Client: What is the target, and how does the starting design sit on it?

Consultant: The target is a type 1 fimbrial protein from Salmonella enterica, and the binder is a 76-residue minibinder. All structures and binding outcomes here are computed, with none measured.

Target sequence: MTRTVDLGNITQGAIKAAGQNASVANKPLVFNVTACPASTQSVGIKFDYTADSTHSQYLANTGTGAGVLLGITDDNDALLTTGSTVNAANLDTKAGTATVNAKVQAYRTAATDADITAGDIASTATVTVDMH

Starting binder: SQTYTLLFFAAQDDGNRRRVPYLDEAEGVAYLVYVSPDGLRFSAYLYRPDAKREDPSPAQLERAARIALERLRAEQ

Here is the predicted structure of the unmutated complex.
């Protein structure tokens, strides 16, 4: 099972205007978990990804663009390292449902504008739904 | 517990192009089809460990193009 999230076009002007490590785009990652057993005490989404070789907080990019990397955050914009879990705040054991809210965000990583190269940013993560 | 894959795309680009992702789940490949007045351009990304690292065939590109154009037409 595979799902795509497209953060769209990010102009080089917007990237150049941003500070290093500033977010320049984001999209919500909302996970609606259903059929939770009545005994469930917590629901979470664990994210696993290959990190960038020099920025462990960002996903590796397999596209040709440079100077921007993606990161996964919780709903408070806190970056998640690989293997981190975001827990649902609103587990409803009667309905057997929970919602987990995260984001994917694009960050300027280039220290100088010369390091910004047009192209695709493409990254992957593995999501594990955990119920305890 | 269940696992699945998220594919994330962005483009840093000053161009005005439409981008249509197409997943070939059998091959484990995601195609990005860029549609512009000048024609179509393609990027292909492996997203499963068992996916082959080969250039897409002409047949695979034709299928991705057809699907991308159908989706864009349906959005009108």
């Amino acid at each position: 099972m595979t799902r795509t999230v497209d953060l769209g076009n990010i102009t080089q002007g917007a990237i150049k205007a941003a500070g290093q490590n500033a977010s320049v785009a984001n999209k919500p990652l909302v996970f609606n978990v259903t059929a939770c057993p009545a005994s469930t005490q917590s629901v979470g989404i664990k994210f696993d990804y290959t990190a960038d070789s020099t920025h462990s907080q960002y996903l590796a990019n397999t596209g040709t663009g440079a100077g921007v990397l993606l990161g996964i955050t919780d709903d408070n914009d806190a970056l998640l390292t690989t293997g981190s879990t975001v827990n649902a705040a609103n587990l409803d054991t009667k309905a057997g449902t929970a919602t987990v809210n995260a984001k994917v965000q694009a960050y300027r990583t280039a220290a100088t504008d010369a390091d910004i190269t047009a192209g695709d940013i493409a990254s992957t993560a593995t999501v594990t739904v955990d119920m305890h | 517990s269940q696992t699945y894959t998220l594919l994330f795309f962005a483009a840093q680009d000053d161009g005005n192009r439409r981008r249509v992702p197409y997943l070939d789940e059998a091959e484990g490949v995601a195609y990005l089809v860029y549609v512009s007045p000048d024609g179509l351009r393609f990027s292909a990304y492996l997203y499963r460990p068992d996916a082959k690292r080969e250039d897409p065939s002409p047949a695979q590109l034709e299928r991705a193009a057809r699907i991308a154009l159908e989706r864009l037409r349906a959005e009108q």

The binder's first strand lies between two stretches of the target, making backbone hydrogen bonds to Met1 through Ile10 on one side and Gly119 through Val129 on the other. Binder Tyr4, Leu6 and Phe8 point toward hydrophobic target residues, while neighbouring strands reach target Thr2, Thr4, Asp6 and Asp120. Each variant is compared with the reference, the best design so far.

Client: What is the verdict on Q12A?

Consultant: Neutral, by prediction, so the reference stays. Binder Gln12, late in the first strand, rests against target Ile15, Val68 and Ala118 and hydrogen-bonds to the backbone of Ala66 and Thr117. Alanine keeps only the backbone bond to target Gly119. The side-chain contacts seem dispensable, though new contacts from binder Ala11 and Asp13 to target Asn9 may compensate.

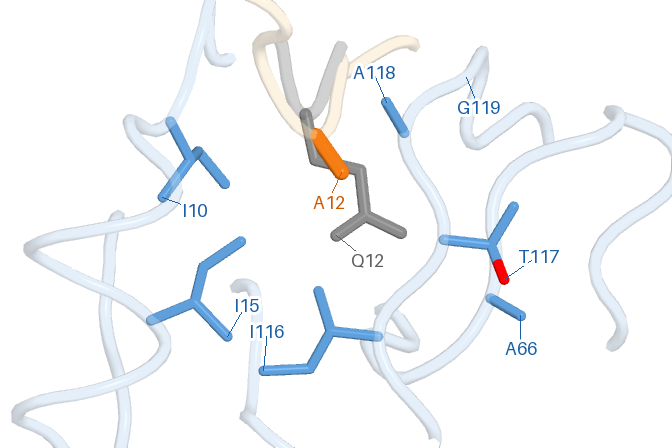
Q12A near target Ile15, Ala66, Thr117 and Gly119, with the old side chain gray, the new one orange and target residues blue. Only one of the repeated predictions is pictured each time, with dashes for its possible hydrogen bonds; a bond that most other predictions lack is treated as absent in the text.

Client: What happens to affinity when F9A is introduced?

Consultant: Predicted affinity falls. Binder Phe9, in the first strand, lies against target Thr4 and Ala122 while its backbone pairs with Val5 and Leu7. With alanine, the complex cannot be placed reliably. The ring's packing probably helps hold the strand in position.

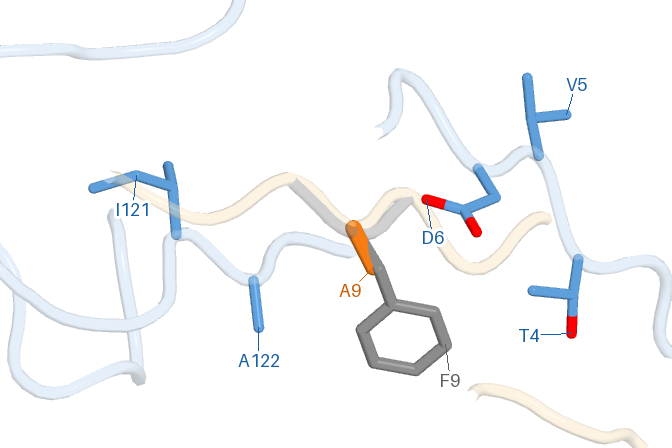
F9A beside target Thr4, Val5 and Ala122.

Client: What's the binding outcome of Q2E?

Consultant: No meaningful shift is predicted. Binder residue 2, in the opening loop, makes a backbone bond to target Val129 as either glutamine or glutamate. That bond needs no particular side chain, which may be why the charge is tolerated.

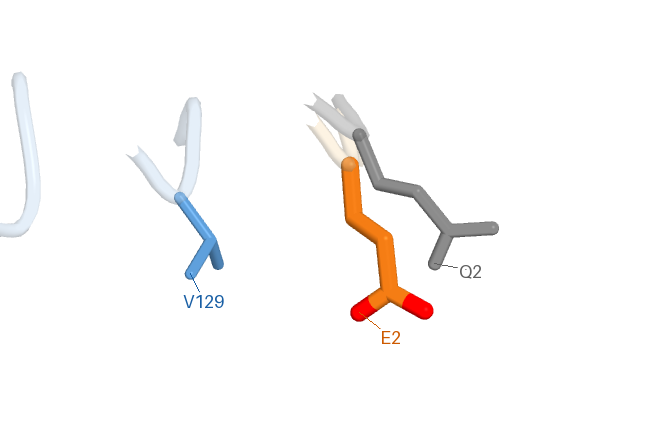
Q2E beside target Val129.

Client: What should I expect from F8Q?

Consultant: Probably diminished binding, according to the prediction. Binder Phe8, in the middle of the first strand, sits in a pocket of target Val5, Leu29, Leu59, Leu70, Ile72 and Val104. The glutamine variant has no dependable modelled arrangement. An amide would likely find few hydrogen-bond partners among those oily side chains.

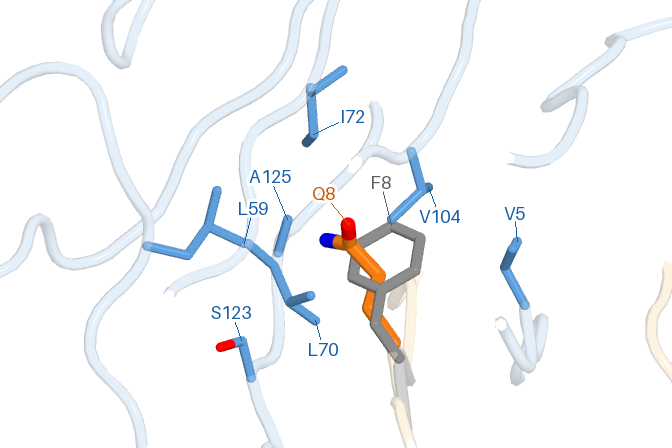
F8Q among target Val5, Leu59, Leu70, Ile72 and Val104.

Client: And the verdict on F8K?

Consultant: Strongly detrimental in the prediction, and again the binder's placement is uncertain. Lysine would bring a charge into the hydrophobic pocket that the ring fills, and taking a charge out of water is generally costly.

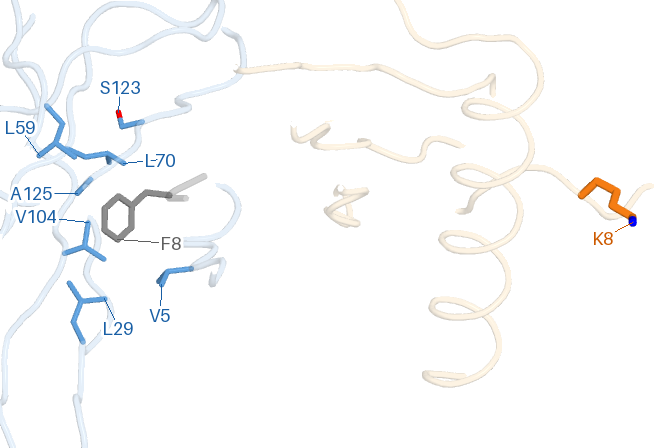
F8K laid onto the earlier design's pose, among target Val5, Leu29, Leu59, Leu70 and Val104.

Client: What does A30F do to affinity?

Consultant: Predicted affinity rises sharply, and this variant becomes the reference. Binder Ala30, in the third strand, has no lasting contact with the target, whereas phenylalanine reaches target Thr2 and Thr4. Threonines carry methyl groups that a ring can cover, which plausibly explains the gain. Other contacts shift too: binder Leu7 and Leu23 leave target Thr2, and binder Leu6 gains a backbone hydrogen bond to target Thr124.

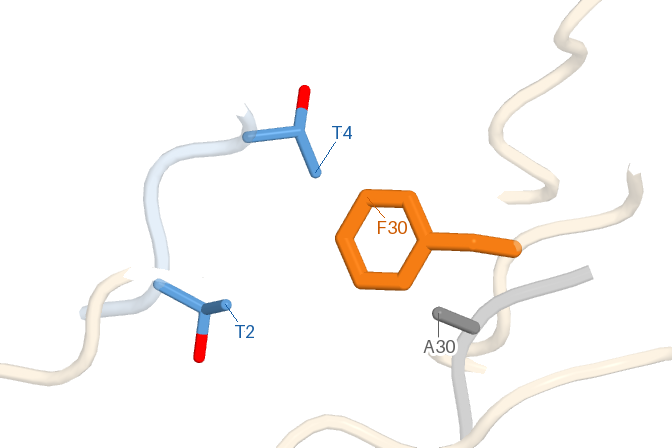
A30F beside target Thr2 and Thr4.

Client: How does binding come out with F8L?

Consultant: A large predicted reduction. Leucine keeps the backbone bond to target Ser123 and still touches Val5, Ile72 and Val104, but loses Leu29, Leu59 and Leu70. Being hydrophobic is apparently not enough here, and the pocket seems to need the ring's size and shape.

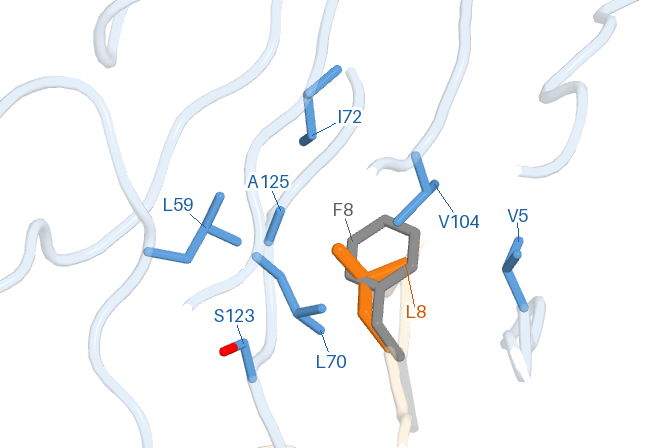
F8L among target Val5, Leu59, Leu70, Ile72 and Val104.

Client: What is the expected outcome of Q12A now that the binder has Phe30?

Consultant: Binding is expected to stay about the same. Alanine gives up the packing against target Ile15, Thr117 and Ala118 and the side-chain hydrogen bonds, retaining the backbone link to Gly119. No new contacts appear elsewhere this time, strengthening the inference that the glutamine side chain adds little.

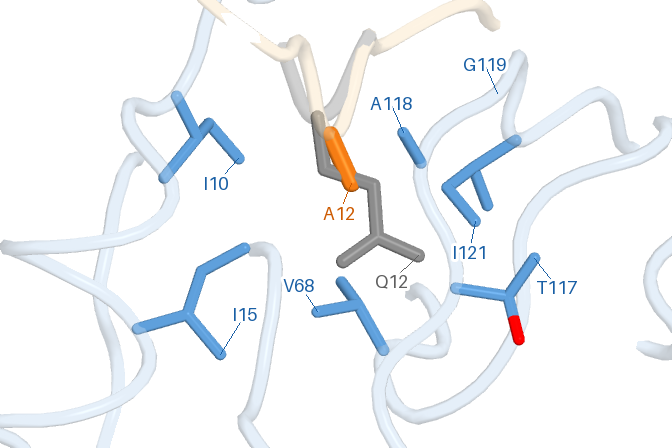
Q12A near target Ile15, Val68, Thr117, Ala118 and Gly119.

Client: What's the verdict on L6F?

Consultant: Predicted to be very detrimental. Binder Leu6, in the first strand, nestles against target Arg3, Phe31 and Val127. Phenylalanine keeps these and adds Val5, but binder Tyr4, Thr5 and Phe8 lose their packing against target Val127, Thr2 and Leu70, respectively. The larger ring may crowd its site and unsettle its neighbours.

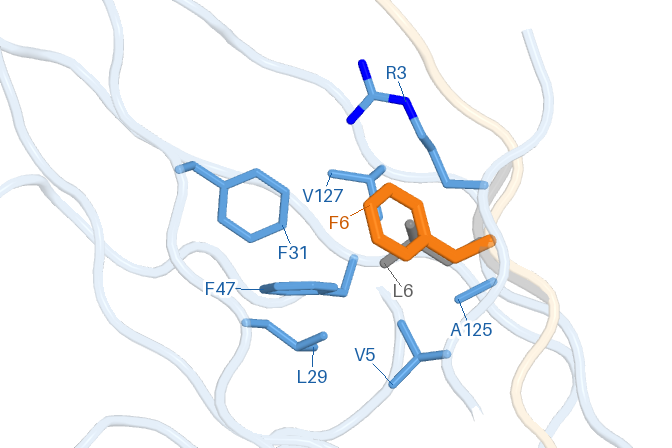
L6F among target Arg3, Val5, Phe31 and Val127.

Client: What happens to affinity with L23E?

Consultant: It rises in the prediction, so L23E joins A30F in the reference. Binder residue 23, in the second strand, now has no consistent target contact as either leucine or glutamate. Elsewhere, binder Gln12 gains target Val68, and binder Asp13 loses a backbone bond to target Gln12. These changes do not clearly explain the gain.

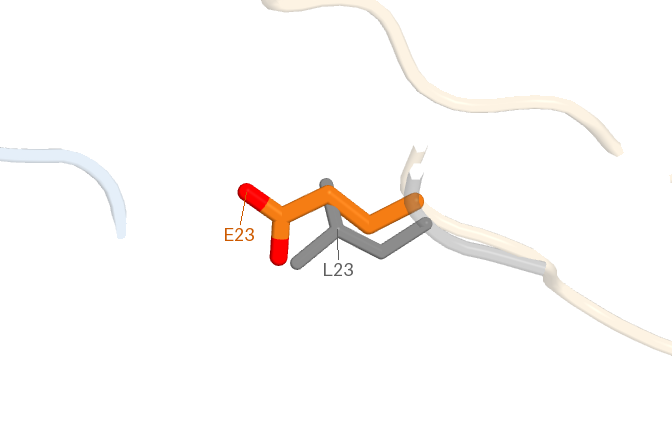
L23E, with no target residue close enough to be drawn.

Client: What's the outcome for F9Y?

Consultant: A steep reduction in predicted binding. In this reference, binder Phe9 touches target Asp6 and Ala122. Tyrosine keeps the backbone bonds but trades those contacts for target Thr4, and binder Phe30 loses target Thr2. The added hydroxyl may force the ring to shift. Taken with the alanine result, this suggests a close fit around phenylalanine.

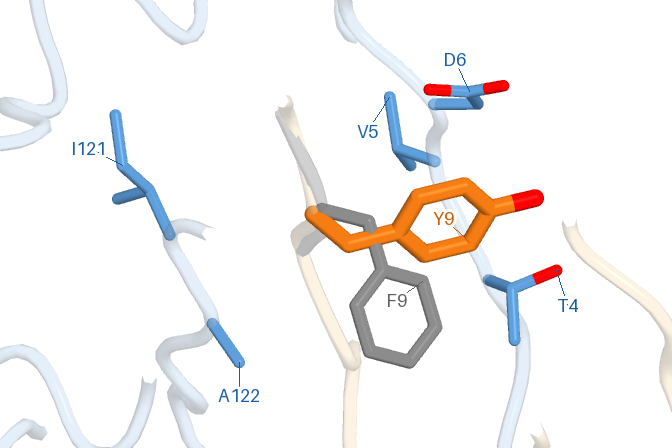
F9Y beside target Thr4, Asp6 and Ala122.

Client: What is expected of Y34R?

Consultant: Probably unchanged binding, as modelled, so tyrosine stays. Binder Tyr34, in the third strand, leans on target Asp120 and hydrogen-bonds to it. Arginine forms a salt bridge with the same aspartate, seemingly an even exchange between two suitable partners for a carboxylate.

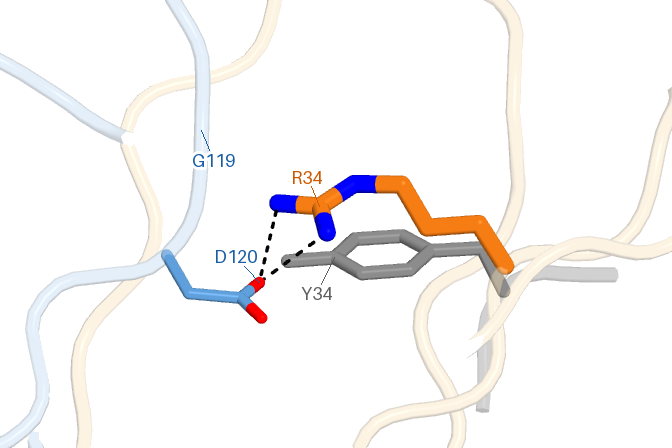
Y34R beside target Gly119 and Asp120.

Client: Your verdict on Q12R?

Consultant: Highly detrimental, by prediction. Where glutamine fits against target Ile15, Val68, Thr117 and Ala118, arginine leaves the complex without a trustworthy structure. Since alanine is tolerated, the likely trouble is arginine's added length or charge, more than the loss of glutamine's contacts.

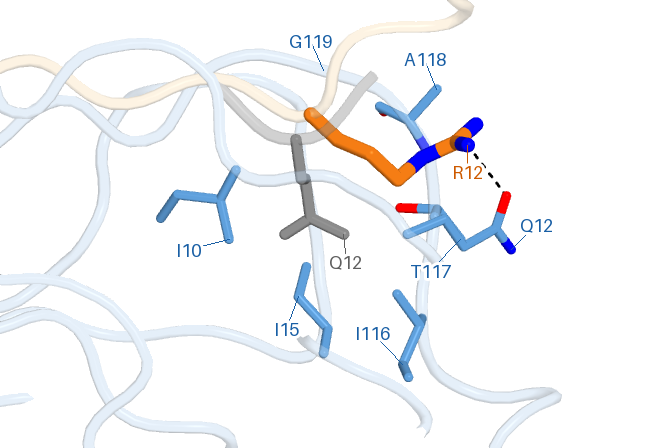
Q12R near target Ile15, Thr117, Ala118 and Gly119.

Client: How does affinity respond to R19L?

Consultant: Predicted affinity falls sharply. Binder Arg19, in the second strand, forms a salt bridge with target Asp6 and touches Gly8. Leucine loses both and instead meets target Asp120, whose charge it cannot balance. Binder Phe9 also loses target Asp6. The charge pair probably helps secure this side of the interface.

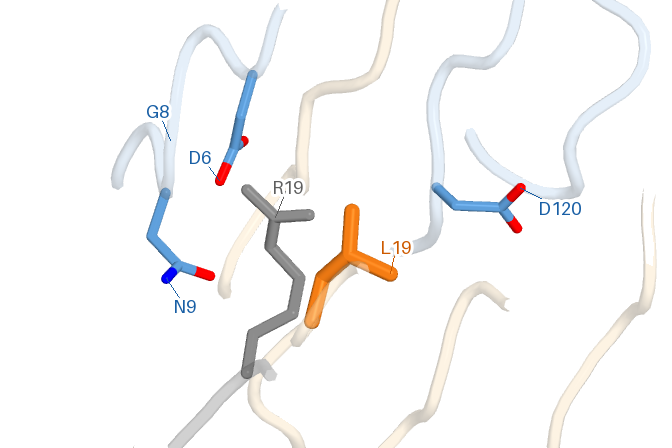
R19L near target Asp6, Gly8, Asn9 and Asp120.

Client: What's the binding outcome of Q2S?

Consultant: The prediction shows no meaningful shift. Serine keeps the backbone bond to target Val129, just as glutamate does, so this loop position appears to contribute through its main chain.

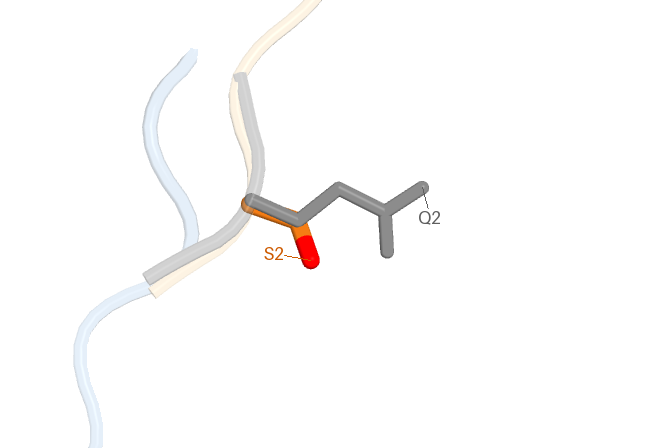
Q2S, with no target residue close enough to be drawn.

Client: What outcome is expected for Q12W?

Consultant: Diminished binding is expected. Tryptophan keeps the backbone bond to target Gly119 and adds packing against target Thr11, Gln12 and Ile116, but loses Val68 and the bonds to the Ala66 and Thr117 backbone. Alanine does without those too, so bulk is the likelier problem, as it may be for arginine. Touching more residues need not mean fitting better.

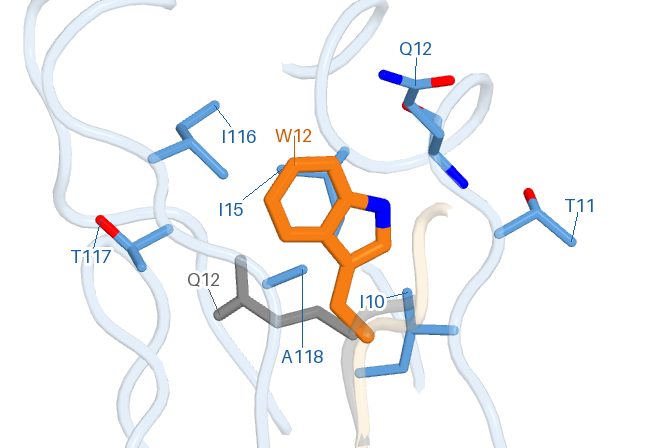
Q12W among target Thr11, Gln12, Ile15, Ile116, Thr117 and Ala118.

Client: What is the verdict on A11S?

Consultant: Beneficial in the prediction, and it is carried into the reference. Binder Ala11, in the first strand, makes backbone bonds to target Gly8 and Ile10. Serine preserves both and adds a hydrogen bond to target Asn9. Its hydroxyl likely helps by supplying a polar partner with little extra bulk.

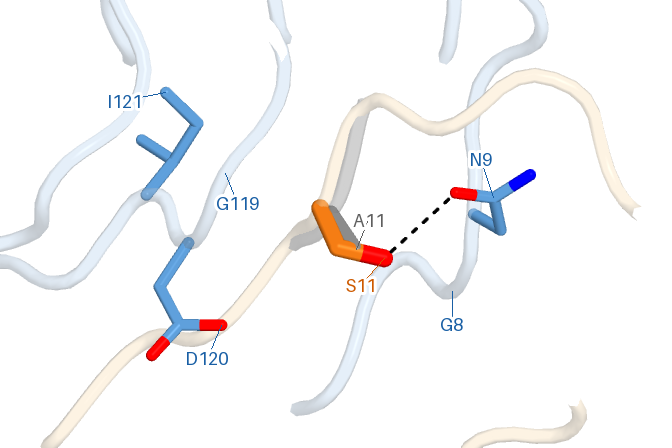
A11S beside target Gly8 and Asn9.

Client: Which design is best overall?

Consultant: The one carrying A11S+L23E+A30F. It is predicted to bind far better than the start, and its interface is modelled with confidence.

Final binder: SQTYTLLFFASQDDGNRRRVPYEDEAEGVFYLVYVSPDGLRFSAYLYRPDAKREDPSPAQLERAARIALERLRAEQ

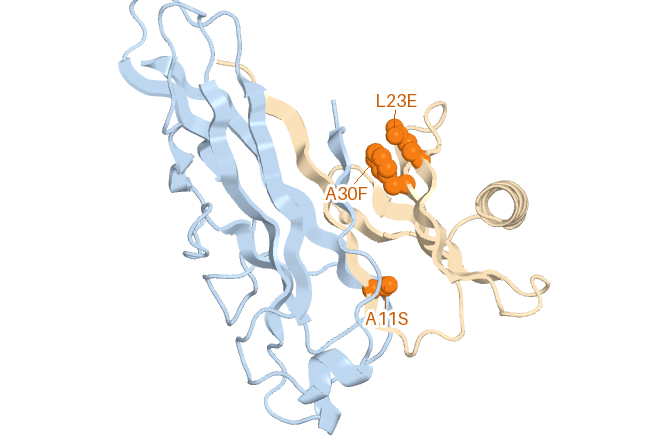
The final complex, with the target pale blue, the binder pale orange and the side chains that differ from the start as orange spheres.

Client: So what does this target want from a binder?

Consultant: The predictions favor a strand that pairs with the target's backbone on both sides and carries closely fitted hydrophobic side chains. On the binder, that means leucine at 6, phenylalanine at 8 to fill the pocket, and phenylalanine at 9. Around that strand they favor a ring at 30 over target Thr2 and Thr4, arginine at 19 for target Asp6, and serine at 11 for target Asn9. Glutamate at 23 is also preferred, for unclear reasons.

There is more freedom at binder position 2, at 34, where tyrosine or arginine can partner target Asp120, and at 12, where glutamine or alanine serves. The predictions argue against a smaller, polar or charged residue at 8, phenylalanine at 6, alanine or tyrosine at 9, large side chains at 12, and giving up the salt bridge at 19.